# Fitting an antibody to a charged face of a DUF3263 protein

The surface this antibody Fv covered on its target, a DUF3263 domain-containing protein from Streptomycetaceae, was rich in charge. It comprised two helical patches bearing glutamates and arginines, a short adjoining loop, and an acidic, proline-rich stretch near the N-terminus.

Target: MTVDTPDPAPSEDPDGQVGAPDPESDPDPEAGLSERDLAVLAVERRGWPGPGAKERAIRERLGLSPTRYYQQLNALLDDPRALEHDPVTVNRLRRIRDERRGRR

Starting design: VH: EVQLVESGGGLVKPGGSLKLSCAASGFTFSDFHMSWVRQTPEKRLEWVAMIRAGGNKQYYPDSVKGRFTISRDNAKNTLYLQMSSLRSEDTAMYYCARHLFSGYIAYWGQGTLVTVSA VL: DIQMTQSPASQSASLGESVTITCLASQTRGDSVAWYQQKPGKSPQLLIYAASNLLDGVPSRFSGSGSGTKFSFKISSLQAEDFVSYYCQQGYKKQLTFGGGTKLEIK

Folding the sequences together gives this model.
Amino acid sequence: MTVDTPDPAPSEDPDGQVGAPDPESDPDPEAGLSERDLAVLAVERRGWPGPGAKERAIRERLGLSPTRYYQQLNALLDDPRALEHDPVTVNRLRRIRDERRGRR
Amino acid sequence: EVQLVESGGGLVKPGGSLKLSCAASGFTFSDFHMSWVRQTPEKRLEWVAMIRAGGNKQYYPDSVKGRFTISRDNAKNTLYLQMSSLRSEDTAMYYCARHLFSGYIAYWGQGTLVTVSA
Amino acid sequence: DIQMTQSPASQSASLGESVTITCLASQTRGDSVAWYQQKPGKSPQLLIYAASNLLDGVPSRFSGSGSGTKFSFKISSLQAEDFVSYYCQQGYKKQLTFGGGTKLEIK
């Protein structure tokens, strides 16, 4: 049993896959966040035992290098649709980014 | 390393039944949606079943709905396809497939051959 | 049912050339299209998802584009190992549909 993540996200899909398809709720790419954007947020909502585990999950679940993943995540944090979708995750990550940018 | 190893294919007469298995290793099986995809002798690829990671929902195209049942045993890291009322057009190589996310399929097994012939 | 019409069914080309393969969806798909490579005797391998996103580790000579109903897959600077079969796939809501495939042959 994995330890619960610290993020107070809605429960993950009971089927457990990050960005899992749900035919009734799958995003329309023309109407909102892309399927990849949603999958990136889902990886961030979930806690990982360490940096190596997260990096493997990024490659395994999204097919992205870590470099491309963080480029996508940074762009996503500036997207108001991401804030509307998952304000807890986005606000947390924005604070982390702001602290790094505001040092000194 | 991700491995998907199918088994249970063979020769069966029309109207018959067959159960395919897929042993999965090298990843957390219960985290991923799984599918069966078949390739016909004409080399067409046809999706035939999908099951969500937790096993609570299954999806089928109309061509096999009511005849095929996908299932999984997450404790045994095994995916199944129960096929019944088999027809000659069900002859194909059947691949076990692990999703990346959504409808995108990142990993495929080697396949197991099903031949439906009188 | 959604149809994916893939063309051409076969294509000849020389090493170092570029080729483009097209898929037409019978209904708009946004960008929910993938491209697969299949070597003889092997299972398919995912190269591109969401129309244009290369899977990590896929060579940059492969690219994809398109949205709506028309999708293109391009291989630039063909290598010997590229002369195999390619399939498009759409994966919208409960329906995964593949194109008919394109066999790429060396001239």

All structures here were predicted, and the changes in binding came from a computational model's assessment of them, not from experiments. Binder residues carry H: or L: for the heavy or light chain, and target residues have no prefix. Numbering is sequential along each chain.

## CDR-H3 and its neighbours

The first round paired H:F101L with L:K94Y. H:Phe101, in CDR-H3, had rested against Glu35, Arg36 and Leu62, while L:Lys94, in CDR-L3, grazed Pro23. The predicted verdict was an improvement, and this became the working design. The leucine kept Glu35 and Arg36, the tyrosine met Pro21, and a shifted pose added a backbone hydrogen bond from H:Ser102 to Glu35 while loosening contacts with Glu60 and Arg61. Either edit could have been responsible.

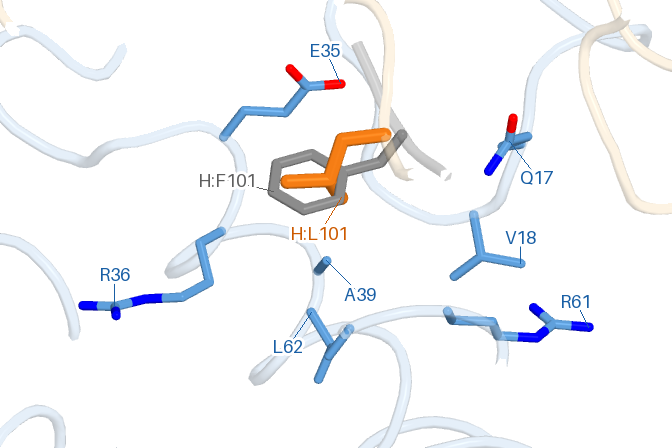
H:F101L near Glu35, Arg36 and Leu62, with the old side chain gray, the new one orange and target residues blue. Here and below, any dashes link polar atoms that lie close in one sampled model; a bond that most other predictions lack is treated as absent in the text.

Next came H:F27N, H:S102R and L:Y49L. H:Phe27 had brushed Glu60, H:Ser102 hydrogen-bonded to Glu35, and the framework residue L:Tyr49 bonded to the Leu62 backbone. After these edits, predicted affinity fell far below the working design's, with no reliable pose. Removing two hydrogen-bonding hydroxyls at once may have been costly.

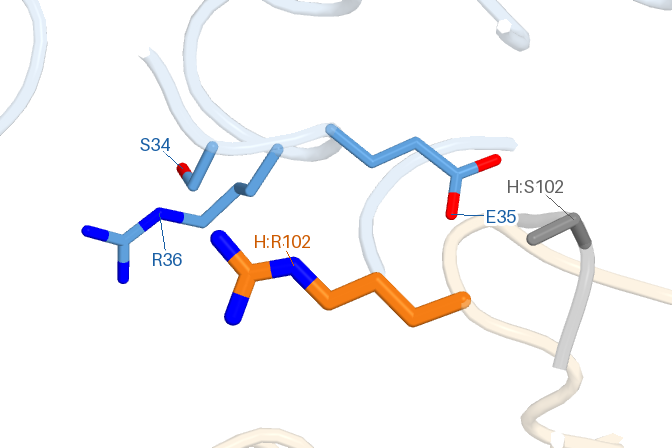
H:S102R overlaid on the earlier pose, beside Ser34, Glu35 and Arg36.

H:F32Y added a hydroxyl to a CDR-H1 ring that lay against Glu60 and Arg61. The modelled consequence was weaker binding. The tyrosine met Gln17 instead, and the pose moved, costing CDR-L2 contacts with Gly63 and Leu64. The original site apparently suited a plain ring better.

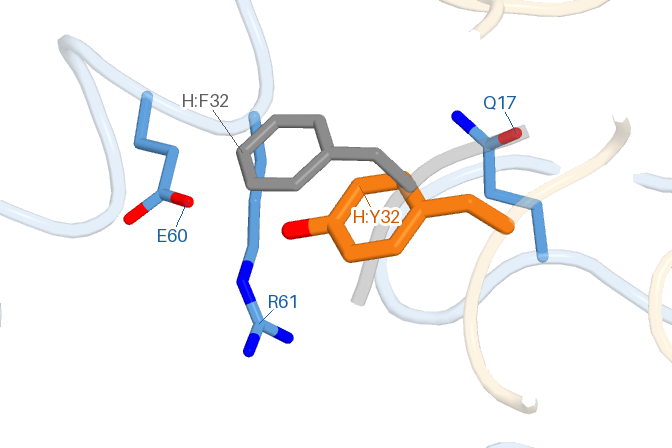
H:F32Y with Gln17, Glu60 and Arg61.

Another round combined H:R52K, H:S102A and L:Y49F. H:Arg52, in CDR-H2, had only skimmed Asp13 and Pro21, while the serine and tyrosine held their bonds to Glu35 and Leu62. This variant came out behind the working design in the prediction. The lysine paired with Asp22, but the alanine kept only its backbone bond to Glu35. The phenylalanine lay against Gly63 and Leu64, and L:Asp56 lost its hold on that loop. Again, the missing hydroxyls were plausible culprits.

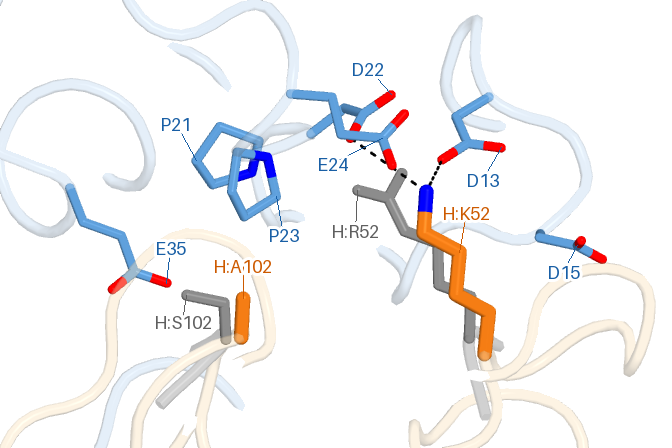
H:R52K and H:S102A with Asp15, Asp22, Pro23 and Glu35.

H:Y59R, H:L100Y and L:Y94R went in together. H:Tyr59 had no stable partner, H:Leu100 nestled against Arg61 and Leu62, and L:Tyr94 touched Pro21. The variant was a far weaker predicted binder and could not be placed with confidence. Crowding at H:100 or the lost proline contact might have been to blame.

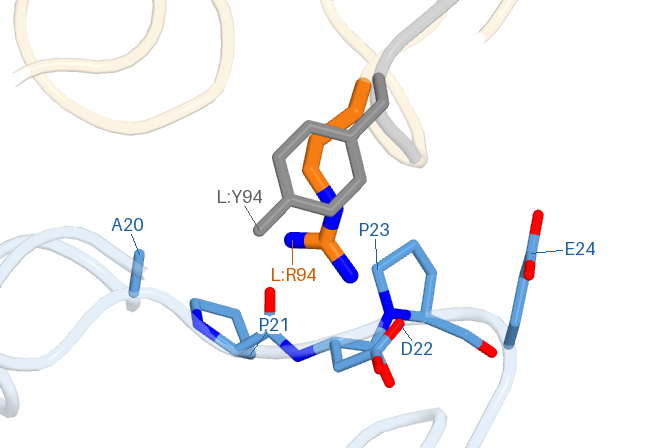
L:Y94R overlaid on the earlier pose, near Pro21, Asp22 and Pro23.

## CDR-L2 and the flanking loops

L:L54D changed a CDR-L2 residue whose backbone hydrogen-bonded to Arg68. The computed verdict was essentially no change, so the leucine stayed. The bond survived, as a backbone bond can, but no salt bridge formed, and L:Leu55 slipped off Gly63.

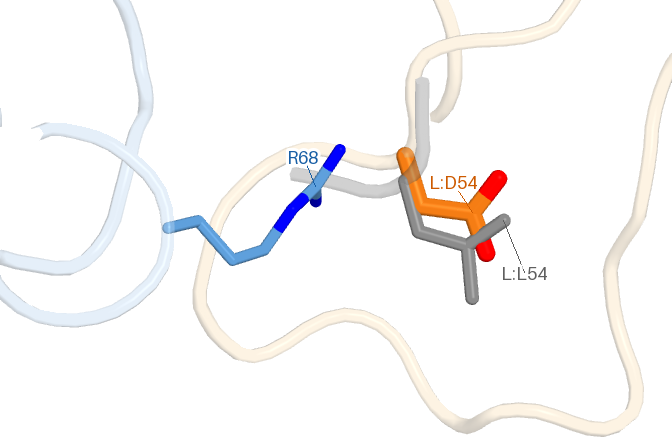
L:L54D beside Arg68.

H:D31H, L:D56Q and L:K93I replaced three charged residues. H:Asp31 had formed a salt bridge with Arg61, and L:Lys93 touched Pro23. L:Asp56 paired with Arg59, bonded backbone to backbone with Gly63, and leaned on Leu64 and Ser65. Afterwards, the binder showed a large predicted loss of affinity and no dependable pose. Giving up both salt bridges together may have contributed.

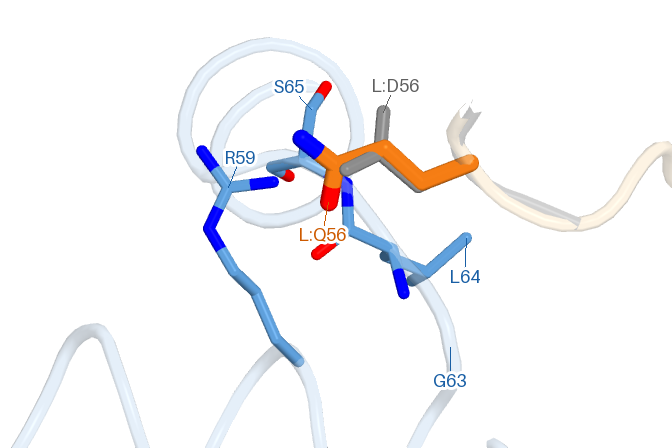
L:D56Q overlaid on the earlier pose, with Arg59, Gly63, Leu64 and Ser65.

L:N53T altered a CDR-L2 residue that hydrogen-bonded to Arg36. The predicted consequence was stronger binding, and the edit joined the working design. Threonine kept the bond, while a shift in pose let H:Arg98 reach the Glu60 backbone and L:Tyr92 meet Pro29. Its shorter, branched side chain may have held the same partner in a more favorable position.

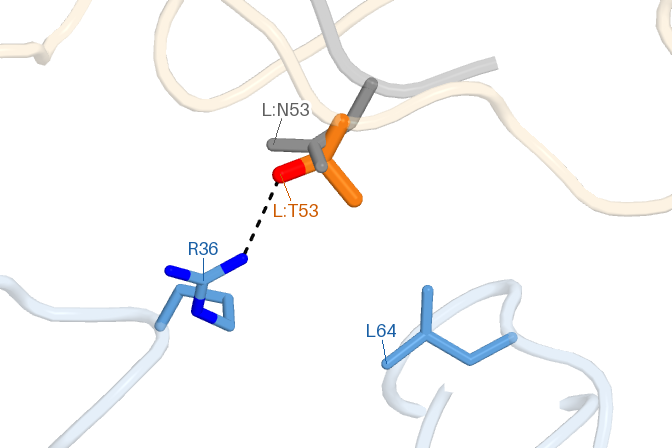
L:N53T with Arg36 and Leu64.

H:R52K was then tried with L:D56R and L:Y94I. By now H:Arg52 paired with Asp22 and L:Tyr94 touched Pro23, while L:Asp56 still gripped Arg59 and the Gly63 loop. The trio landed far behind in the model, without a trustworthy pose. Placing an arginine opposite Arg59 suggested charge repulsion, though that edit was not isolated.

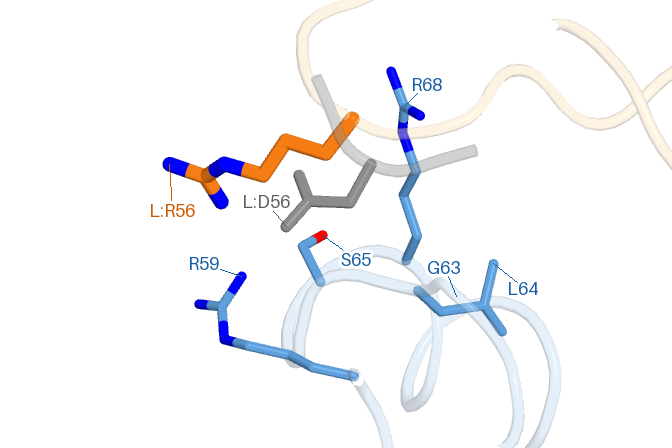
L:D56R overlaid on the earlier pose, near Arg59, Gly63 and Arg68.

H:Y59K and L:D56E changed a tyrosine that grazed Glu24 and that same aspartate. The variant was a roughly equivalent predicted binder and was not kept. Glutamate reproduced the aspartate's contacts, and lysine formed a salt bridge with Glu24. Losing the H:Arg98 and L:Tyr92 contacts perhaps offset that gain.

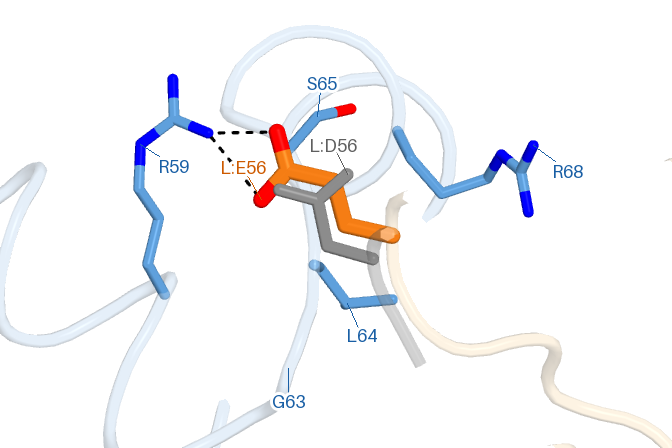
L:D56E with Arg59, Gly63, Leu64 and Ser65.

## Around the rim and the two helical patches

L:R29H replaced a CDR-L1 arginine that only brushed Pro29 and Glu30. The modelled verdict was no real change, and the arginine stayed. Histidine found no lasting partner, suggesting that this position contributed little.

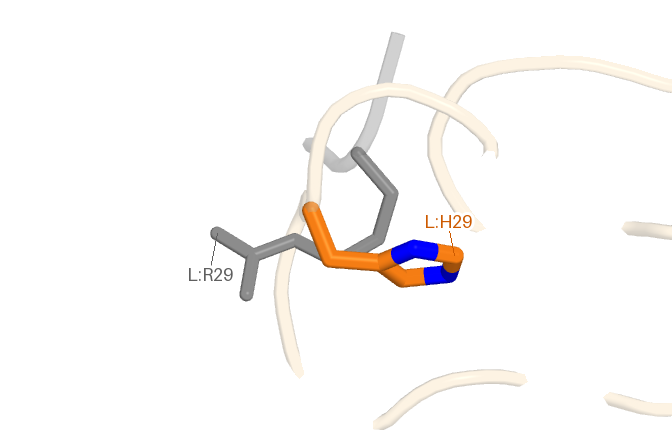
L:R29H, with no target residue close enough to be drawn.

H:G54S, H:G103S and L:D56W followed. H:Gly54 had no regular contact, H:Gly103 skimmed Glu35, and L:Asp56 held Arg59 and the Gly63 loop. After these edits, the binder showed a predicted gain in affinity, and all three were carried forward. H:Ser54 remained unengaged, but H:Ser103 bonded to Glu35 through both backbone and side chain. The tryptophan traded the salt bridge for packing against Arg59 and kept the loop contacts. H:Leu101 reached Ala39 and Leu62, while H:Leu100 and H:His33 lost contacts. The fuller grip on Glu35 offered one plausible explanation.

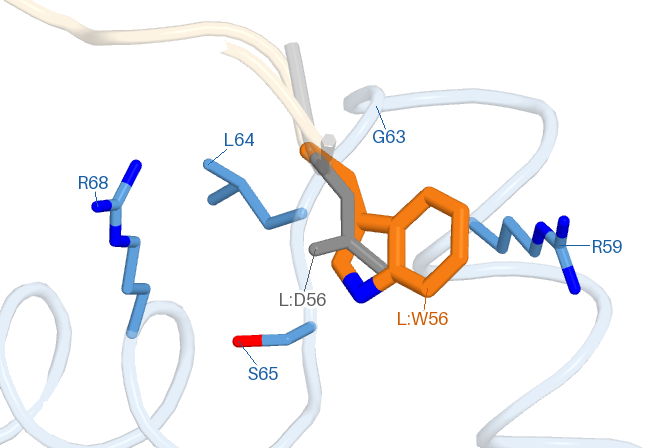
L:D56W with Arg59, Gly63, Leu64 and Ser65.

H:S30N and H:D31N, at CDR-H1 positions then lacking steady partners, accompanied L:T53R, which replaced the threonine bonded to Arg36. The computed consequence was greatly weakened binding, with no credible pose. A long, positive side chain facing Arg36 was the likeliest suspect.

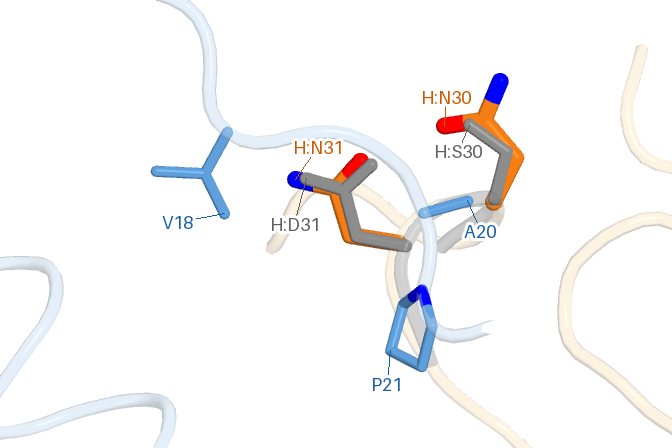
H:D31N and H:S30N overlaid on the earlier pose, near Val18, Ala20 and Pro21.

H:D31E alone lengthened the unpartnered aspartate. It came out level with the working design in the prediction and was set aside. The glutamate reached Arg61 with a salt bridge and a backbone bond, and H:Phe32 also met Arg61. However, the new acid sat close to Glu60, whose repulsion may have cancelled the benefit.

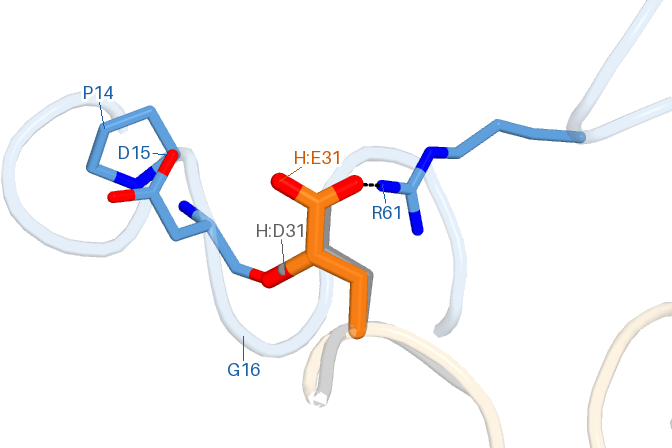
H:D31E near Asp15 and Arg61, with the old binder overlaid on the new pose.

H:D31E was also paired with L:W56D, reverting the tryptophan that lay along Arg59, Leu64 and Ser65. This variant was an about equally strong predicted binder and was not adopted. Salt bridges formed with both Arg61 and Arg59, and the Gly63 bond persisted. Since H:D31E alone had been neutral, aspartate and tryptophan seemed comparable at L:56, hinting that the earlier gain owed more to the serine edits.

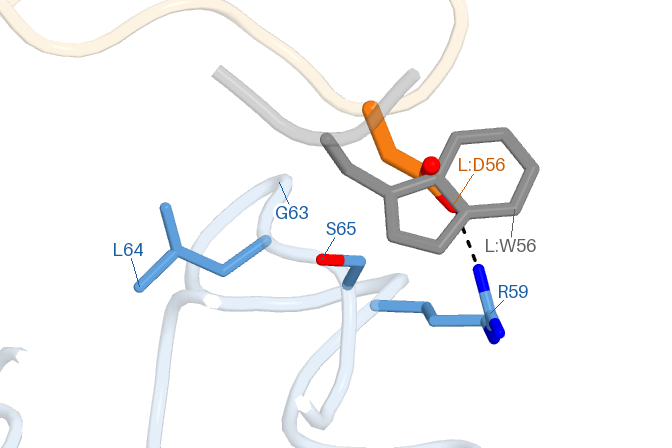
L:W56D with Arg59, Gly63, Leu64 and Ser65.

H:R52K, H:S102T and L:L54I made up another round. H:Arg52 now had no stable partner, H:Ser102 bonded to Glu35, and L:Leu54 both touched and bonded to Arg68. The predicted verdict was little change, leaving the working design in place. Lysine stayed unengaged, and isoleucine kept the packing but lost the backbone bond. Threonine preserved both bonds to Glu35, consistent with a hydroxyl being what mattered there.

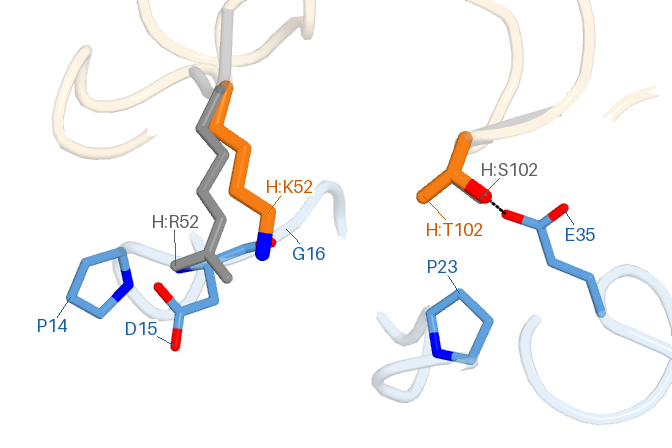
H:R52K and H:S102T with Asp15, Pro23 and Glu35, with the old binder overlaid on the new pose.

## What this surface wants

The best design overall carried H:G54S, H:F101L, H:G103S, L:N53T, L:D56W and L:K94Y. Its predicted binding was far better than the starting design's, though its modelled interface was only moderately confident.

Final design: VH: EVQLVESGGGLVKPGGSLKLSCAASGFTFSDFHMSWVRQTPEKRLEWVAMIRASGNKQYYPDSVKGRFTISRDNAKNTLYLQMSSLRSEDTAMYYCARHLLSSYIAYWGQGTLVTVSA VL: DIQMTQSPASQSASLGESVTITCLASQTRGDSVAWYQQKPGKSPQLLIYAASTLLWGVPSRFSGSGSGTKFSFKISSLQAEDFVSYYCQQGYKYQLTFGGGTKLEIK

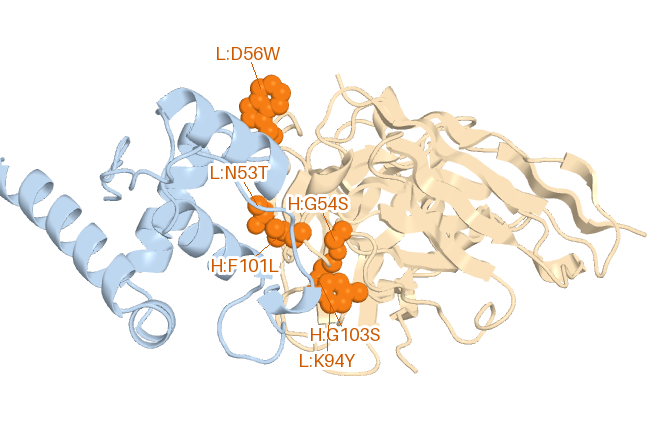
The final complex, with the target pale blue, the binder pale orange and side chains that differ from the start as orange spheres.

The predictions favored an interface carried by CDR-H3 and the region around CDR-L2. Glu35 suited small hydroxyl side chains, with serine or threonine at H:102 and serine at H:103. Beside them, leucine at H:101 covered Arg36, Ala39 and Leu62. Threonine at L:53 served Arg36, tyrosine at L:49 bonded to the Leu62 backbone, and phenylalanine at H:32 rested on Glu60. L:56 held the Gly63 backbone and accepted either an acid or tryptophan against Arg59.

The clearest thing to avoid was tyrosine at H:32. On the less certain evidence of combined edits, the predictions also disfavored arginine at L:53 or L:56, opposite the target's own arginines, and stripping the hydroxyls from H:102 and L:49. Extra salt bridges at the rim brought no predicted gain.